# A nanobody interface on a PadR family regulator

The target is a PadR family transcriptional regulator from an unclassified Pseudonocardia. Its binding site is mostly helical, with contributions from the N-terminus and a short loop, and mixes aromatic and aliphatic side chains with charged ones.

Target sequence: MEVRDRRHVDLLLLATAATGPANGRELVDRVRERSGGLFTLPLPVVTHQLHRLTTNRLVQVTGDRGAQRRYSLTPLGERVLATRRREWEAFARGSTGVLDAAE

The binder is a nanobody of 121 residues, numbered sequentially rather than by an antibody scheme.

Starting sequence: QVQLVESGGGLVQAGGSLRLSCAASGYNLGLYIMGWFRQAPGKEREGVAAMAEVLGMILYADSVKGRFTISRDKGKNTVYLQMDSLKPEDTATYYCAALFLRRFSPGSIQWGQGTQVTVSS

Modelled complex:
Amino acid sequence: MEVRDRRHVDLLLLATAATGPANGRELVDRVRERSGGLFTLPLPVVTHQLHRLTTNRLVQVTGDRGAQRRYSLTPLGERVLATRRREWEAFARGSTGVLDAAE
Amino acid sequence: QVQLVESGGGLVQAGGSLRLSCAASGYNLGLYIMGWFRQAPGKEREGVAAMAEVLGMILYADSVKGRFTISRDKGKNTVYLQMDSLKPEDTATYYCAALFLRRFSPGSIQWGQGTQVTVSS
């Protein structure tokens, strides 16, 4: 299934890049593999969002071009990811209610 | 230790409906991305639907959009797949899976044992 919501794409990319430096193709493959094939991110979408995450200083780039270009989390990116994970855990623990997602 | 148990599969005529259930024991489903997969004989397993409450995420495969609905009952710690307008092509073993958001790795995916859905023409 293709993930299109920018918030979800950014989360998947941050969580995946946290596992080690990778080029865009490797990140596409990691998202698919680590989700058991549940999620797919098209390479153009990954490339676009990696540019935005780099501009926002959450991701850093090393190497030249193409397959030599590697993305990894900055210290800020690691903190943002950790904060997001804590927020999800707090929401899940506090959610005793009825928020089923409708279509 | 986390276990997922699917139920509600069976034989149904084309155009019919089934509701699959995935009951979880030993954990709060709110910490997970919940997904339904299916696998027909001789084909690769494919994702069908996913939800994660904390992300505001609901996703469907294009082949089931408008016919299938994923939902959750927090009181029973159970995820459902409502399948309407069933087609022979929907014939498969259906699996529930829980993906842990914090770890997000293939080794951390919890799988159910599967339930068979057969749609006759």
């Amino acid at each position: 299934m293709e993930v299109r919501d920018r918030r979800h794409v950014d989360l998947l990319l941050l969580a995946t890049a946290a596992t080690g430096p990778a080029n865009g193709r490797e990140l596409v493959d990691r998202v698919r593999e680590r989700s058991g094939g549940l999620f797919t991110l098209p390479l153009p979408v990954v490339t676009h969002q990696l540019h935005r995450l780099t501009t926002n200083r959450l991701v850093q780039v090393t190497g030249d071009r193409g397959a030599q270009r590697r993305y990894s989390l900055t210290p800020l990116g690691e903190r943002v990811l950790a904060t997001r994970r804590r927020e999800w855990e707090a929401f899940a623990r506090g959610s005793t209610g009825v928020l089923d997602a409708a279509e | 230790q986390v276990q997922l148990v699917e139920s509600g599969g069976g034989l149904v005529q084309a155009g019919g409906s089934l509701r699959l259930s995935c009951a979880a024991s030993g954990y709060n489903l709110g910490l997970y991305i919940m997904g339904w997969f299916r696998q027909a004989p001789g084909k690769e397993r494919e994702g069908v639907a996913a939800m994660a409450e904390v992300l505001g995420m609901i996703l469907y495969a294009d082949s089931v959009k408008g016919r299938f609905t994923i939902s959750r009952d927090k009181g029973k710690n159970t995820v459902y797949l409502q399948m309407d307008s069933l087609k022979p092509e929907d014939t498969a073993t259906y699996y529930c899976a829980a993906l842990f958001l914090r770890r997000f790795s293939p080794g951390s995916i919890q799988w159910g044992q599967g339930t068979q859905v057969t749609v006759s023409s």

All structures and outcomes described here are computed predictions, not measurements. Each step mutates the template, the best design so far, and is compared with it.

## The binding loops around target Trp88 and Phe39

Where G35A/V54P/L99G/L101F is made, predicted affinity falls steeply. In the template, binder Val54 and Leu101 rest on target Trp88, while binder Leu99 covers target Ser35 and Leu38. Proline may distort CDR2 and glycine removes a packing side chain, but the variant cannot be placed reliably, so the cause is uncertain.

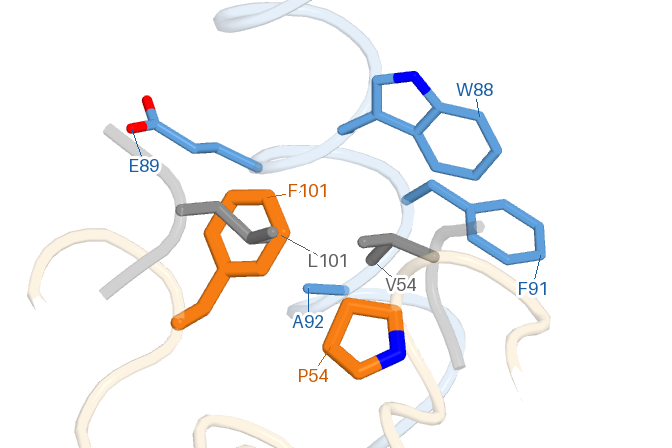
L101F and V54P near target Trp88 and Phe91, with old side chains in gray, new ones in orange and target residues in blue. Only one of the repeated predictions is pictured each time, with dashes for its possible hydrogen bonds; the text follows the consensus of the predictions, so the two can differ.

The effect of L55Y/G56Q/M57H/L101E is to lower predicted affinity greatly. Binder Leu55 originally lies against target Leu11 and Trp88, and binder Met57 against target His8 and Phe39. No dependable complex emerges, although a carboxylate at binder position 101 would plausibly suit the nearby aromatic surface poorly.

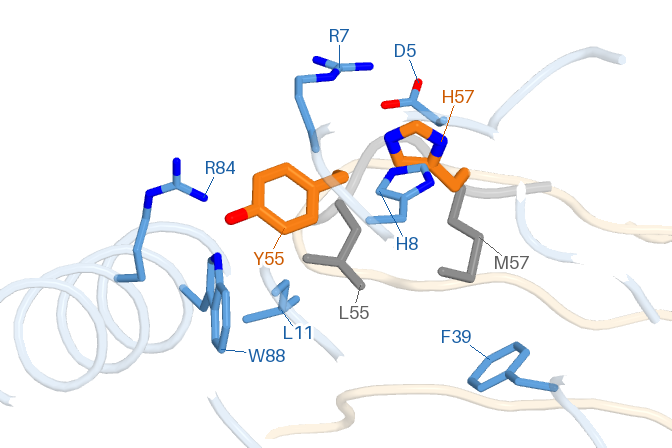
L55Y and M57H, laid onto the template's pose, near target His8, Leu11, Phe39 and Trp88.

L31N/G56S/M57Y/F104L, applied to the template, yields a much looser binder in the model. Binder Leu31 had packed against target Glu89 and Ala92, and binder Phe104 against target Leu12, Arg34 and Ser35. Their replacements offer less nonpolar surface, which may matter, but the new arrangement is unresolved.

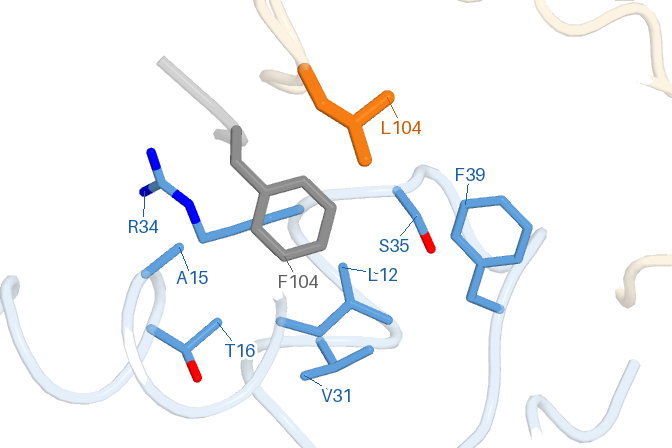
F104L among target Leu12, Ala15, Arg34 and Ser35.

Consider N28I/G30W/L31R/A50L, which is expected to worsen binding severely. Isoleucine cannot reproduce the side-chain hydrogen bond from binder Asn28 to the backbone of target Ala92, and a leucine replacing binder Ala50 could crowd target Leu38. Without a trustworthy pose, neither explanation can be checked.

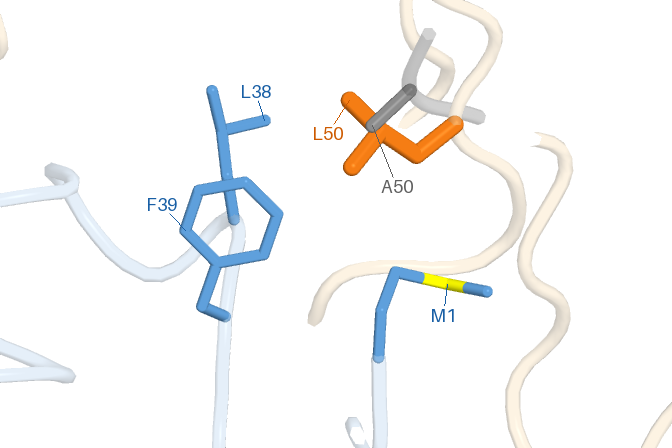
A50L beside target Met1, Leu38 and Phe39.

With V54N/I109L, modelled binding is compromised. Binder Val54 had packed against target Trp88 and Phe91, whereas asparagine only grazes the tryptophan, probably because an amide is a poorer partner for these rings. Binder Leu109 sits more loosely on target Ser35 than isoleucine did, and CDR1 loses contacts with target Ala92.

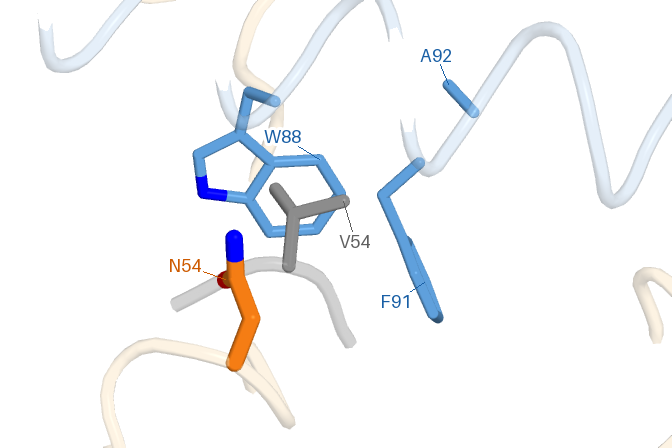
V54N next to target Trp88, Phe91 and Ala92.

For L55R/L99R/R102S/S105T, the computed verdict is a large loss. Arginines replace the leucines that covered target Leu11, Trp88 and Leu38, while serine shortens the binder side chain that lay along target Arg85. Burying charge is probably costly, though no credible pose shows this. The starting design remains the template.

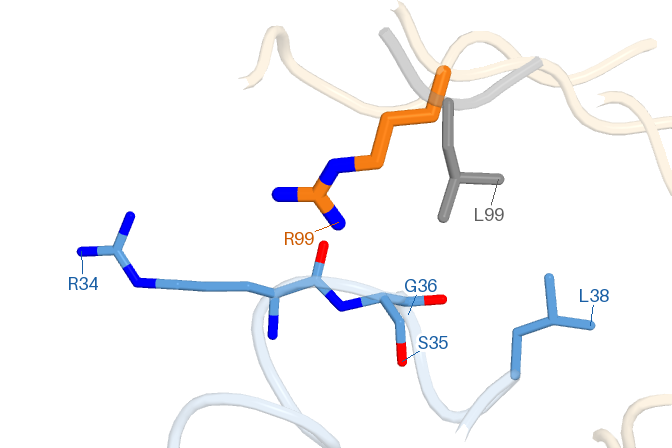
L99R, laid onto the template's pose, near target Arg34, Ser35 and Leu38.

## Target Arg7 to Leu12 and the neighbouring aromatic surface

Where G56D/L101M is made, predicted affinity climbs. Binder Gly56 had only brushed target His8, but aspartate forms a salt bridge with target Arg7. Binder Met101 keeps the contact with target Trp88 and extends to target Leu11 and Leu12, plausibly because its longer, flexible chain can span this nonpolar patch. CDR1 also gains contacts with the tryptophan. The mutations' contributions cannot be separated, and both enter the template.

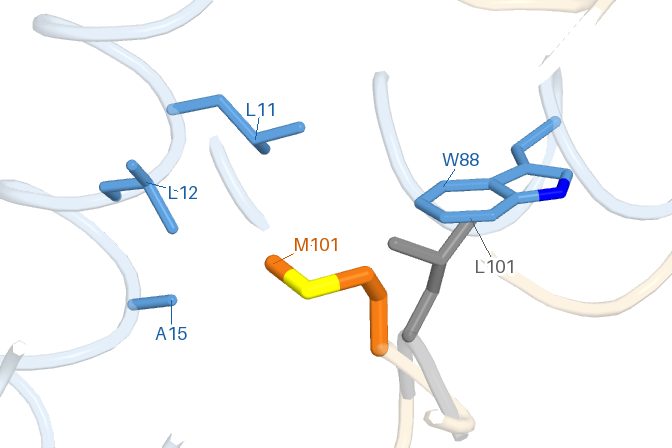
L101M among target Leu11, Leu12, Ala15 and Trp88.

What V54I/L59Y does to the new template is lower its predicted affinity. Binder Ile54 keeps valine's aromatic partners. Binder Tyr59 retains target Met1, reaches target Val3 and hydrogen-bonds to target His8, but leaves target Phe39. That departure may be costly, although the contacts do not clearly explain the decline.

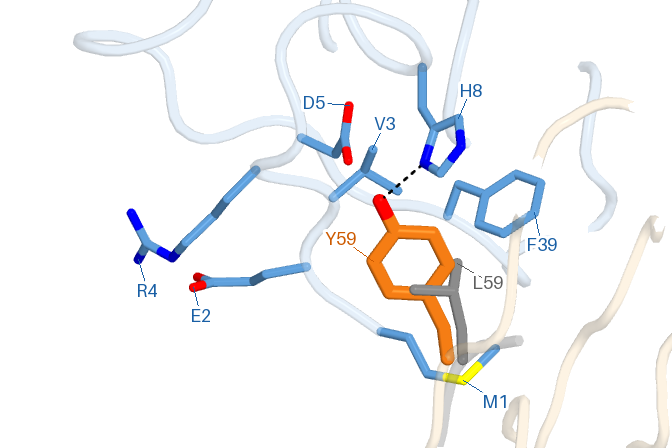
L59Y near target Met1, Val3, His8 and Phe39.

L55Y/M101Q, applied to the template, yields a far weaker predicted binder. Binder Tyr55 preserves leucine's contacts and adds a hydrogen bond to the backbone of target Arg84. Binder Gln101, however, lets go of target Leu11, Leu12 and Trp88, and binder Arg102 loses its salt bridge with target Glu89. This suggests that position 101 needs nonpolar character as well as length, though the tyrosine may also contribute.

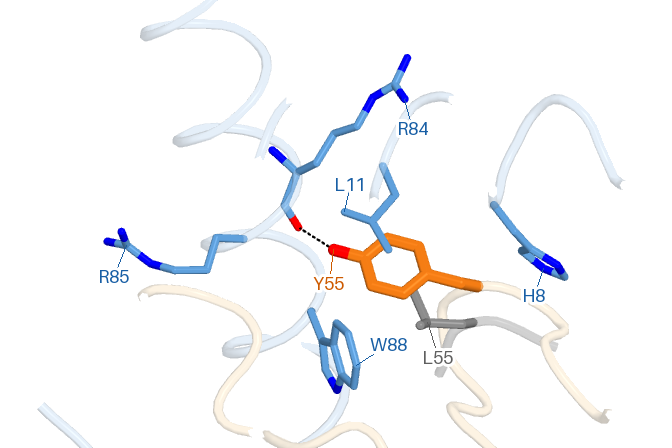
L55Y beside target His8, Leu11, Arg84 and Trp88.

Consider next Y32W/I33L/F100S/R102E, which greatly worsens modelled binding. Binder Ile33 had spanned target Phe39 and Trp88, and reversing the charge of binder Arg102 could turn attraction to target Glu89 into repulsion. The variant has no well-defined placement to test that inference.

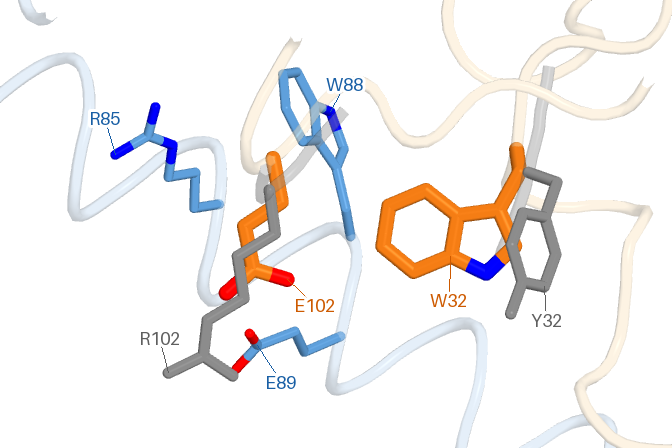
R102E and Y32W near target Arg85, Trp88 and Glu89.

If I33D/L55F/R102Y/S105N is made, binding is expected to suffer badly. Aspartate brings charge to the position that packed against target Phe39 and Trp88, and tyrosine cannot form the salt bridge to target Glu89. The complex is too uncertain to show how binder Phe55 fits.

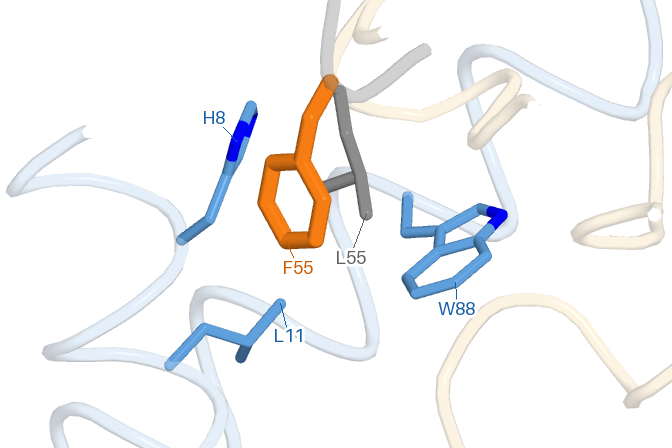
L55F, laid onto the template's pose, near target His8, Leu11 and Trp88.

## CDR1 and CDR3 across the helical surface

For Y32V/A50G/V54F/F104A, the predicted result is a heavy loss. Binder Ala104 gives up phenylalanine's packing on target Leu12, Arg34 and Ser35, along with the backbone hydrogen bond to that arginine. Binder Phe54, despite its size, loses target Phe91, and binder Gly50 scarcely reaches target Leu38. Thinner packing at several places probably accounts for the result.

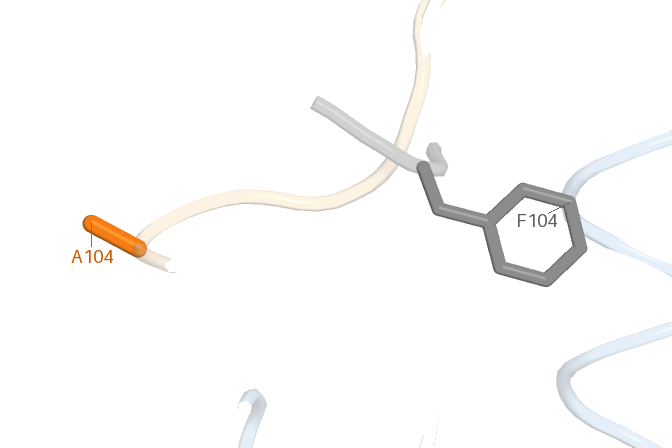
F104A, with the template laid onto the new pose and no target residue near enough to draw.

Where G30D/F100S/R103L/G107A is made, computed affinity rises. Binder Asp30 keeps glycine's backbone hydrogen bond to target Trp88, and now packs on target Ala92 and hydrogen-bonds to target Ser95, whose hydroxyl suits a carboxylate. The other new residues make little or no contact but may reshape CDR3, since binder Phe104 gains target Ala15 and Thr16 while binder Ile109 leaves target Ser35. No single mutation can be credited, and all four join the template.

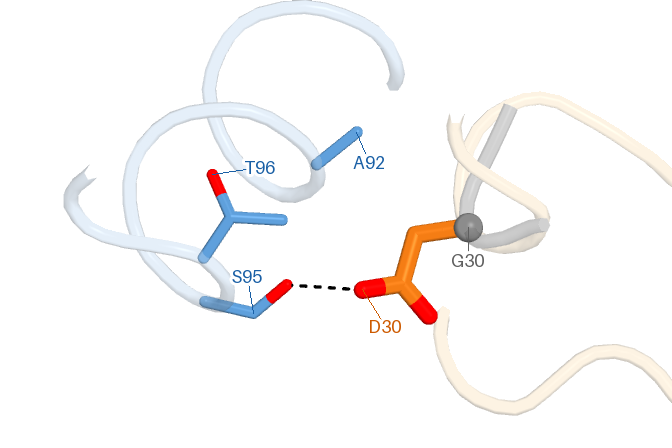
G30D beside target Ala92, Ser95 and Thr96.

The effect of S105Y/P106Q is to reduce predicted affinity. Binder Tyr105 finds new packing on target Ala18 and Arg85, but binder Gln106 abandons proline's contacts with target Glu33 and Arg34. Backbone hydrogen bonds from binder Met101 and Arg102 to target Arg85 also disappear, suggesting that the loop has shifted.

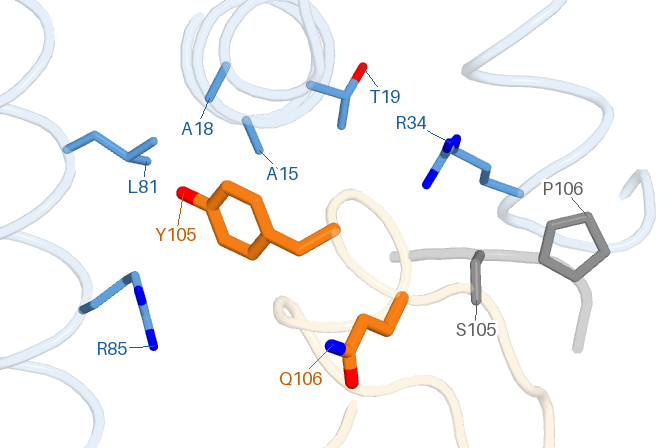
S105Y and P106Q, with the template laid onto the new pose, near target Ala18, Arg34 and Arg85.

Y27A/Y32K, applied to the template, yields a far looser binder by prediction. The contacts do not explain this: binder Tyr27 had no persistent partner, binder Tyr32 only skimmed target Trp88, and the variant lacks a reliable pose. One or both tyrosines may support the shape of CDR1.

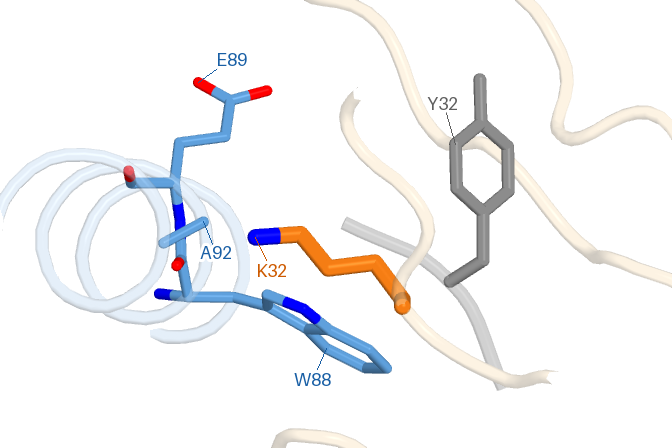
Y32K, laid onto the template's pose, near target Trp88, Glu89 and Ala92.

Consider I33F/D56Q, which weakens binding in the model. Binder Phe33 keeps target Phe39 but loses target Trp88, and the backbone bond from binder Asp30 to that tryptophan goes too. Binder Gln56 exchanges the salt bridge with target Arg7 for a hydrogen bond. A poorer fit, the missing charge or both could be responsible.

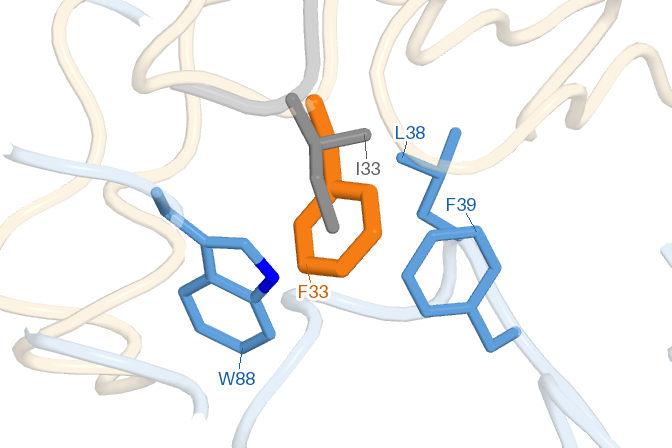
I33F among target Leu38, Phe39 and Trp88.

If L99I/F104M is made, predicted binding is essentially untouched. Binder Ile99 covers target Ser35 and Leu38 as leucine did. Binder Met104 keeps target Ala15, Thr16 and Arg34, trading target Leu12 and Ser35 for Val31. Nearby, binder Leu103 takes over target Leu11 from binder Met101. Comparable nonpolar bulk seems to allow compensating rearrangements, and the template is retained.

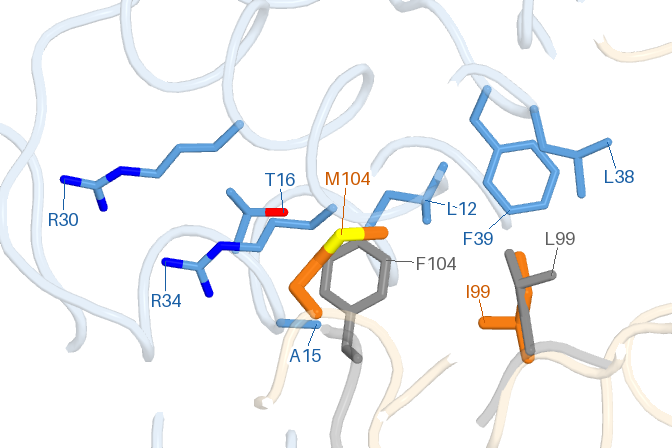
F104M and L99I near target Leu12, Ala15, Thr16, Arg34 and Leu38.

## The interface as a whole

The best design carries G30D/G56D/F100S/L101M/R103L/G107A and is predicted to bind far better than the start, with a confidently modelled interface.

Final sequence: QVQLVESGGGLVQAGGSLRLSCAASGYNLDLYIMGWFRQAPGKEREGVAAMAEVLDMILYADSVKGRFTISRDKGKNTVYLQMDSLKPEDTATYYCAALSMRLFSPASIQWGQGTQVTVSS

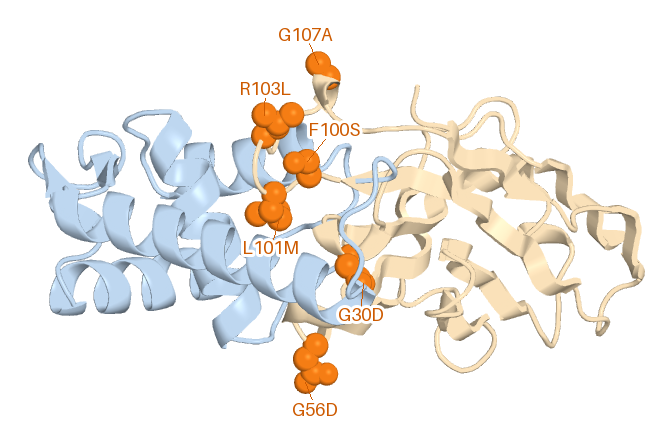
The final complex, with the target in pale blue, the binder in pale orange and side chains that differ from the start as orange spheres.

The predictions favor a nonpolar core, with binder Ile33, Val54, Leu55 and Met101 around target Trp88, and binder Met57 and Leu59 on target Phe39. Binder position 99 accepts leucine or isoleucine against target Leu38, and position 104 appears to need a large hydrophobic residue such as phenylalanine or methionine. Around this core, the favored design has matched polar pairs: binder Asp56 with target Arg7, binder Arg102 with target Glu89, and binder Asp30 with target Ser95.

Because mutations always come in groups, these preferences remain inferences. On that basis, the predictions favor keeping binder Tyr27, Tyr32 and Pro106, and avoiding polar or charged replacements in the core, aromatic enlargement at binder positions 33, 54, 55 and 59, and truncation at position 104.